The starting design was a 91-residue minibinder that sat with two helices and their connecting loop against a DUF2187 domain-containing protein from Lactobacillaceae. Every structure and effect described here was predicted, and none was measured.

Target: MKIANIKVGDKLQGHADEDMEHPFVGTVEKIYTNSVLIDITDYDQRDADNVTELNHKIVVAAKSLKKVAAK

Starting binder: SEELRPQVYGNLKVVLREMQLNPPSSPGFAEDLKLMDSHVKELVRLMKKYEKVRGEADEVKEKFDEVVEKKDEESSKRLIKLLKRLVKKVQ

Structure prediction before any mutation:
Amino acid sequence: MKIANIKVGDKLQGHADEDMEHPFVGTVEKIYTNSVLIDITDYDQRDADNVTELNHKIVVAAKSLKKVAAK
Amino acid sequence: SEELRPQVYGNLKVVLREMQLNPPSSPGFAEDLKLMDSHVKELVRLMKKYEKVRGEADEVKEKFDEVVEKKDEESSKRLIKLLKRLVKKVQ
Repeated sequence: MKIANIKVGDKLQGHADEDMEHPFVGTVEKIYTNSVLIDITDYDQRDADNVTELNHKIVVAAKSLKKVAAK
Repeated sequence: SEELRPQVYGNLKVVLREMQLNPPSSPGFAEDLKLMDSHVKELVRLMKKYEKVRGEADEVKEKFDEVVEKKDEESSKRLIKLLKRLVKKVQ
């Protein structure tokens, strides 16, 4: 996503291959020039230990974020 | 105690990724540093409580202050190098 389209409080899907094996969903806490700080709210249980080690927070590049898919 | 480990590790990764993804060449770097300041302060506070990395807490603060002052690639790279070392130490 483009940074201009992201707001604090948005719920977004992200990927961060270095720290998480699967896509995750979280709430935008802070917005930087090229990235956002995400509070992780939904994640694959295979990443549960990773989420615990990250203290439920992860910085994600804007290009690695997208809107949560409508179902 | 090891109860602090996720808080220390998680905050190290947050600050490291903030620095890596928002380099000095980015047009909003000075503003990004202002937003990072609270995370660096929290990281330093946590490191002082966690014996494994307590000795490096002042160095993290000093290197971040250099980045804030100089806003250049060299000071940024020095902080990133320190944070990477600390991530491995706590991992």

On the binder's first helix, R5, K13 and R17 formed salt bridges with target E53, D19 and E18, respectively. Binder V14 rested against target L37 and V59, and binder L21 against target S35 and A61, all strand residues. The second helix covered target K30, Y32 and T33. Each step below was compared with the template, the best design up to that point.

## Step 1: F29T

With F29T, in the second helix, the modelled interface deteriorated. The phenylalanine had only grazed target T33, and threonine made no lasting contact, although binder P27 gained a backbone hydrogen bond to that residue. These contacts did not explain the decline.

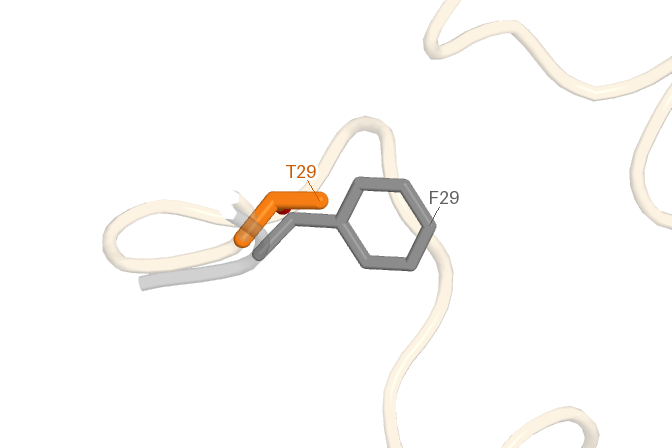
F29T, with the old side chain gray and the new one orange; target residues, blue in other close-ups, are too distant to appear. In every panel, a dashed line is a polar contact in that particular model; the discussion ignores those that don't recur across predictions.

## Step 2: S26T/H39D

S26T/H39D improved the modelled interface and became the template. In the second helix, D39 turned histidine's hydrogen bond with target K30 into a salt bridge and kept the bond to target Y32, which binder M36 now also touched. In the loop, where serine had made little contact, T26 leaned on target T33 and hydrogen-bonded to target N34. Charge pairing and a closer loop fit were both plausible contributors.

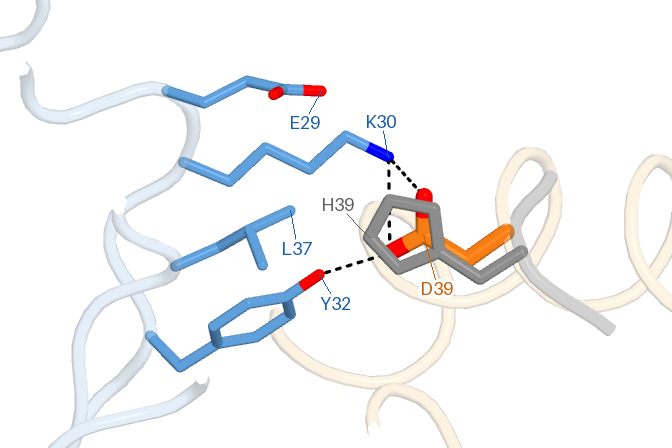
H39D beside target E29, K30, Y32 and L37.

## Step 3: Y9R/G10K

The Y9R/G10K variant was expected to be a far weaker binder. R9 replaced tyrosine's packing against target E53 with a salt bridge, but binder R5 lost its own. K10 pressed against target L54, N55 and K57, bringing two positive charges together, while binder K13 and V14 lost some packing. Repulsion and crowding along the first helix may have been responsible.

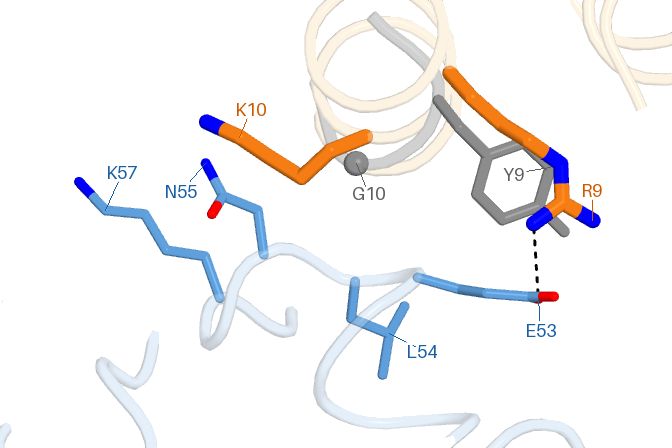
Y9R and G10K with target E53, L54, N55 and K57.

## Step 4: N11I/M36Y

N11I/M36Y was expected to hurt. I11 gave up a faint contact with target N55, and Y36 lay against target Y32 as methionine had. Farther away, binder R17 lost its salt bridge to target E18, and binder L21 its hold on target N34 and S35, suggesting that the first helix had shifted.

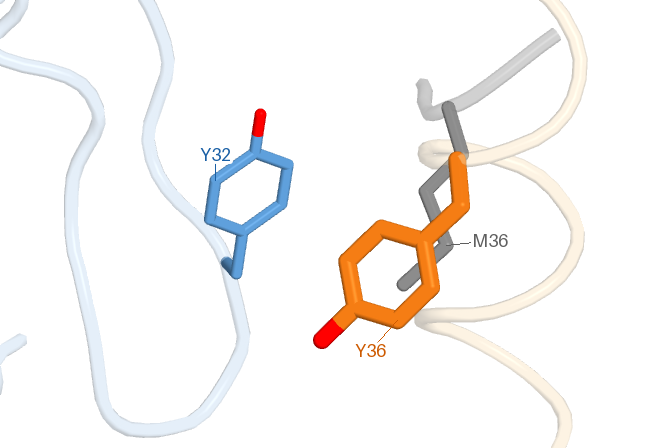
M36Y next to target Y32.

## Step 5: D32Y/D39Y

The modelled interface deteriorated sharply with D32Y/D39Y. The binder could no longer be placed reliably, so the new contacts were unknown. Binder D32 had hydrogen-bonded to the backbone and side chain of target T33, and binder D39 had paired with target K30. Bulky, neutral rings probably could not replace these compact acids.

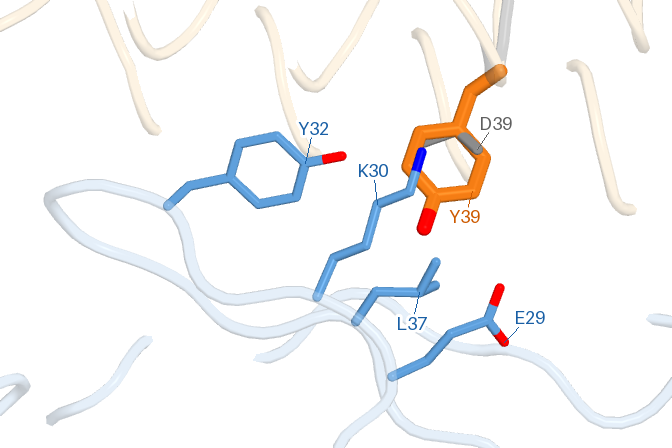
D39Y, overlaid on the earlier pose, with target E29, K30, Y32 and L37.

## Step 6: G10N/L35K

A weaker binder was expected from G10N/L35K. Where glycine had scarcely touched, N10 hydrogen-bonded to the backbone of target L54 and K57. K35 kept leucine's contacts and added a bond to the backbone of target I31. Binder K13, however, lost its packing against target L54. The new bonds may not have repaid the cost of taking polar groups out of water.

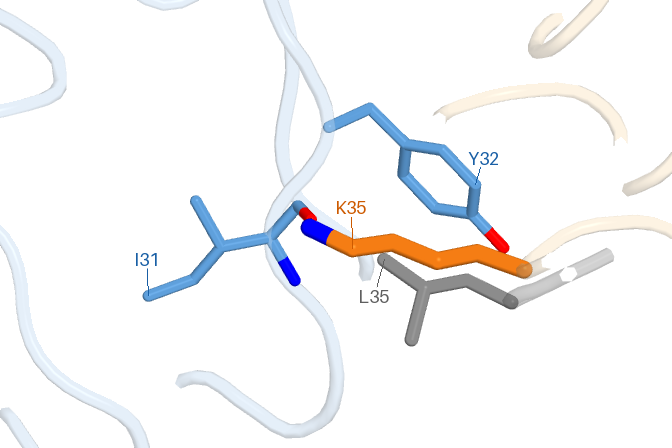
L35K near target I31 and Y32.

## Step 7: L21Q

L21Q, at the end of the first helix, was expected to hurt badly. Leucine had covered target S35 and A61 and made a backbone hydrogen bond to target N34. The variant bound in a different pose, with glutamine merely brushing target K63. This patch apparently needed a more hydrophobic partner.

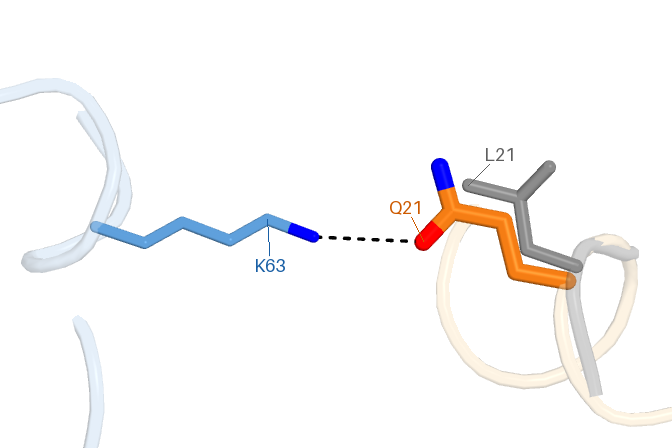
L21Q near target K63, with the old binder overlaid on the new pose.

## Step 8: V14I

V14I was expected to help and was carried into the template. Isoleucine retained valine's contacts with target L37 and V59 and also reached target K57. Its extra carbon probably filled the space over these strands more completely.

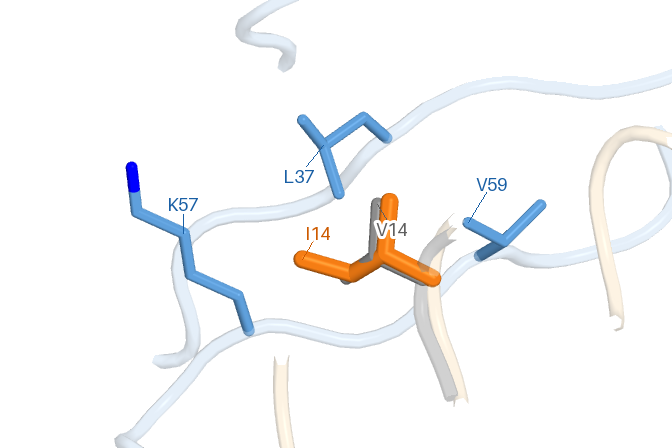
V14I with target L37, K57 and V59.

## Step 9: L21F

L21F left the modelled interface about as good as before and was not kept. The ring preserved leucine's contacts and extended to target V59 and V60, while binder K13 and R17 gained polar contacts. The site accommodated an aromatic residue, but the added contacts brought no clear benefit.

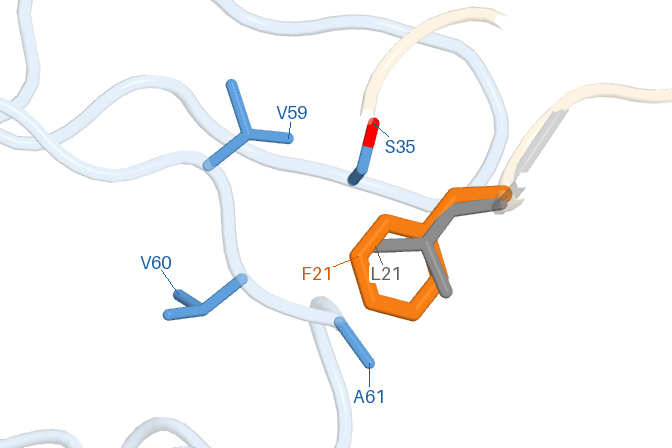
L21F with target S35, V59, V60 and A61.

## Step 10: G28N

The loop substitution G28N made the modelled interface deteriorate. Glycine and asparagine both only skimmed target T33, so the contacts offered no explanation.

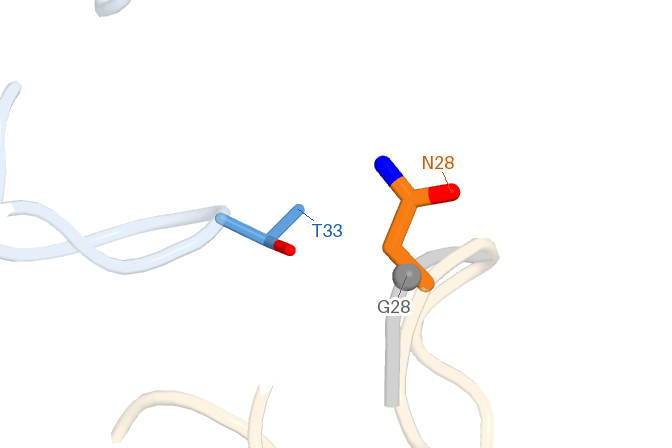
G28N near target T33.

## Step 11: I14V/T26Q

I14V/T26Q was expected to give a weaker binder. Valine kept target L37 but lost target K57 and V59, while Q26 traded packing against target T33 for a hydrogen bond to target N34. The result agreed with step 8, although the glutamine may have contributed.

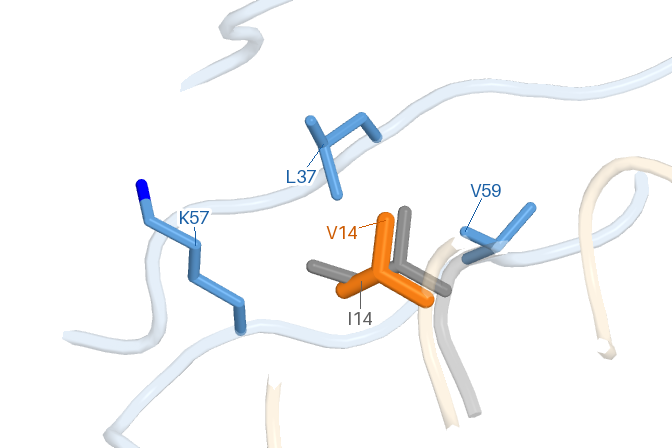
I14V with target L37, K57 and V59.

## Step 12: R17E/L21K

With R17E/L21K, the modelled interface deteriorated greatly. The pose changed: E17 had no stable partner where arginine had touched target V59, and K21 left leucine's patch to lie near the like-charged target K63. Reversing a charge near the target's acidic loop and removing a hydrophobic anchor could each have contributed.

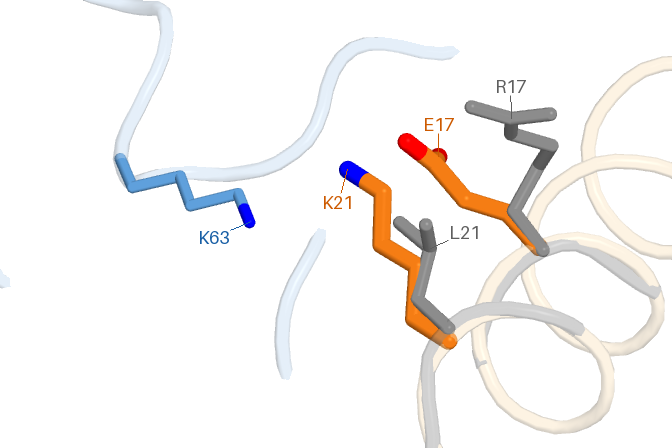
R17E and L21K with target K63, the old binder overlaid on the new pose.

## Step 13: P6R

P6R, early in the first helix, was expected to make little difference, and the template stood. Proline had hardly engaged the target, whereas arginine lay against target T52 and made a backbone hydrogen bond to target N55. Binder E2 came close to target E53, a repulsion that may have offset the gain.

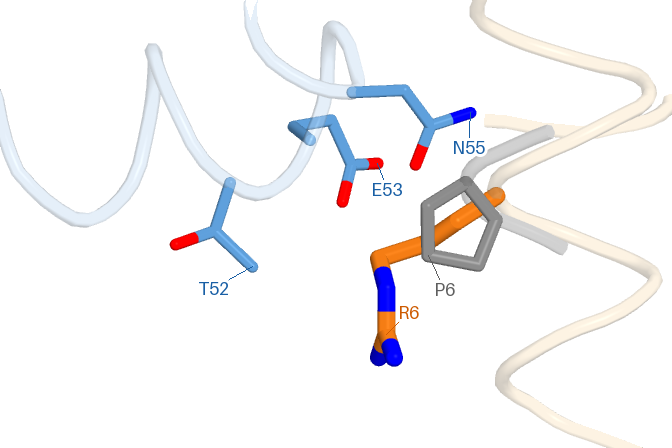
P6R beside target T52, E53 and N55.

## Step 14: K13H/D39I

A much weaker binder was expected from K13H/D39I. No dependable pose emerged. K13 had paired with target D19, and D39 with target K30. Neither a mostly neutral histidine nor a nonpolar isoleucine was likely to sustain such a bridge, though their effects could not be separated.

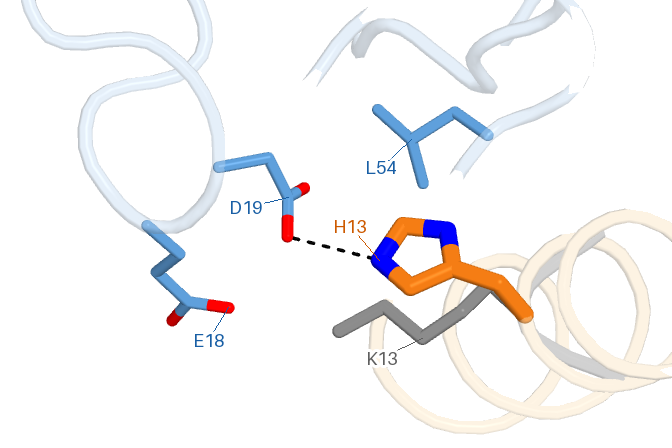
K13H with target E18, D19 and L54.

## Step 15: P6R/L21Y

The modelled interface improved with P6R/L21Y, and both substitutions entered the template. Y21 added target V59 and V60 to leucine's contacts, R6 engaged target T52, E53 and N55, and binder R17 gained a salt bridge to target D19. Because P6R alone had been neutral, the gain seemed to require the tyrosine, by itself or together with R6. Phenylalanine had reached the same residues without benefit, so packing was an incomplete explanation.

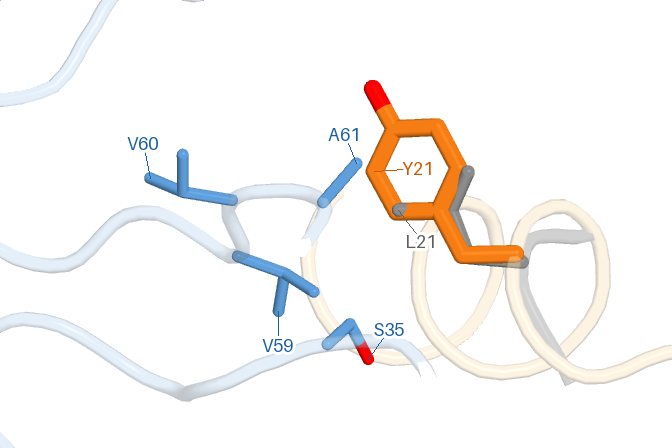
L21Y with target S35, V59, V60 and A61.

## Step 16: I14Y/D32E

I14Y/D32E was expected to hurt severely. Y14 still covered target L37 and V59 and touched target K57, and E32 reproduced aspartate's contacts. Yet binder R6 and Y21 lost their backbone hydrogen bonds, and binder M36 left target Y32. Despite new bonds elsewhere, the larger side chains may have wedged parts of the interface apart.

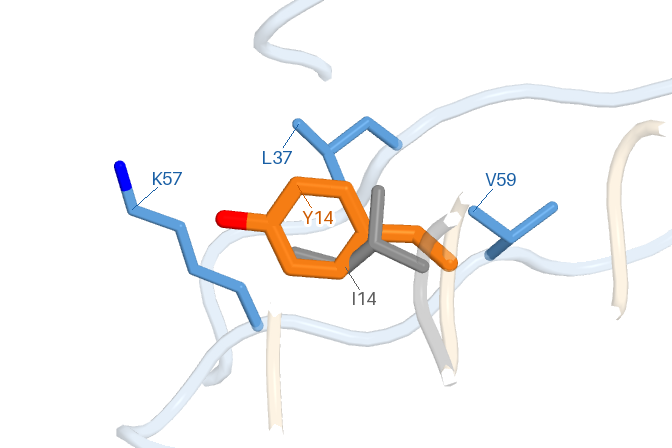
I14Y with target L37, K57 and V59.

## Step 17: L35F/S38Y

Under L35F/S38Y, in the second helix, the modelled interface deteriorated. F35 met target Y32 as leucine had, but Y38 lost serine's hydrogen bond to target K30 and scarcely touched it. Tyrosine was perhaps too long to present its hydroxyl there.

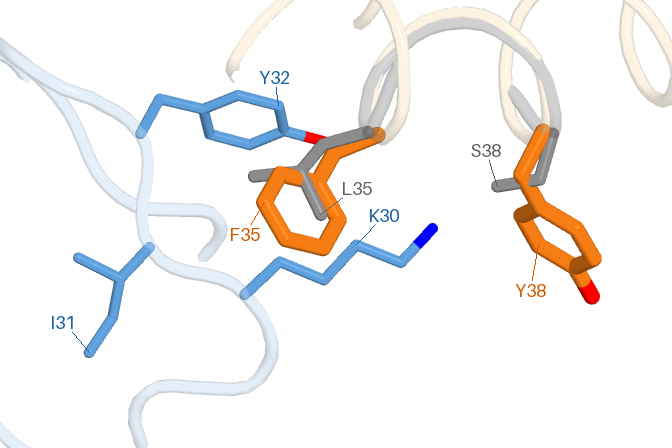
L35F and S38Y with target K30, I31 and Y32.

## Step 18: G28N

On the newer template, G28N was expected to have essentially no effect and was not adopted. Contact with target T33 again stayed marginal, leaving the difference from step 10 unexplained.

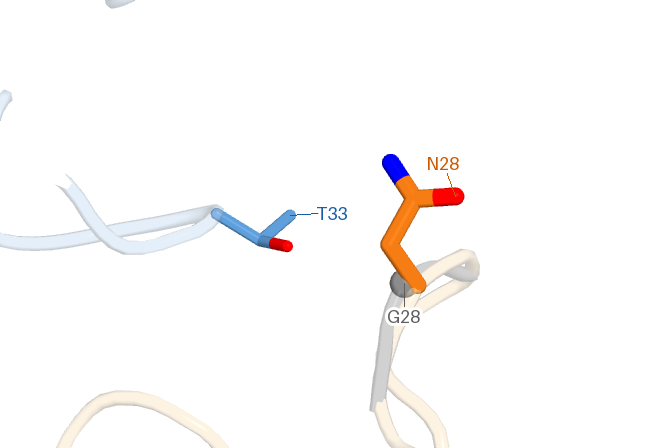
G28N beside target T33.

## The final design

The best design came from step 15 and carried P6R/V14I/L21Y/S26T/H39D. Its interface was confidently modelled, and it was expected to be a far stronger binder than the starting design.

Final binder: SEELRRQVYGNLKIVLREMQYNPPSTPGFAEDLKLMDSDVKELVRLMKKYEKVRGEADEVKEKFDEVVEKKDEESSKRLIKLLKRLVKKVQ

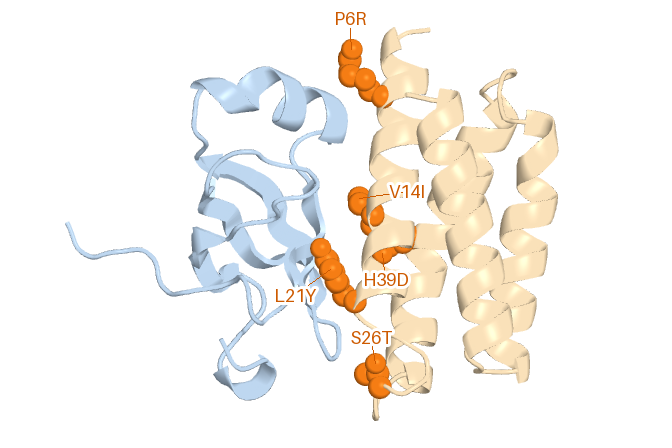
The final complex, with the target pale blue, the binder pale orange and side chains that differ from the start as orange spheres.

The predictions favored a hydrophobic center over the target's strands: isoleucine at binder position 14 against target L37 and V59, and tyrosine at 21, accompanied by arginine at 6. Leucine and phenylalanine also suited position 21. Complementary charges flanked this center, with binder R5, K13 and R17 facing target E53, D19 and E18, and binder D39 facing target K30. Compact polar residues at binder positions 26, 32 and 38 supplied hydrogen bonds to target N34, T33 and K30.

The predictions disfavored glutamine at binder position 21 and threonine at 29. On the evidence of paired substitutions only, they also argued against lysine at 21, replacing glycine at 10, removing the charges at 13, 17 or 39, and placing tyrosine at 14, 32 or 38.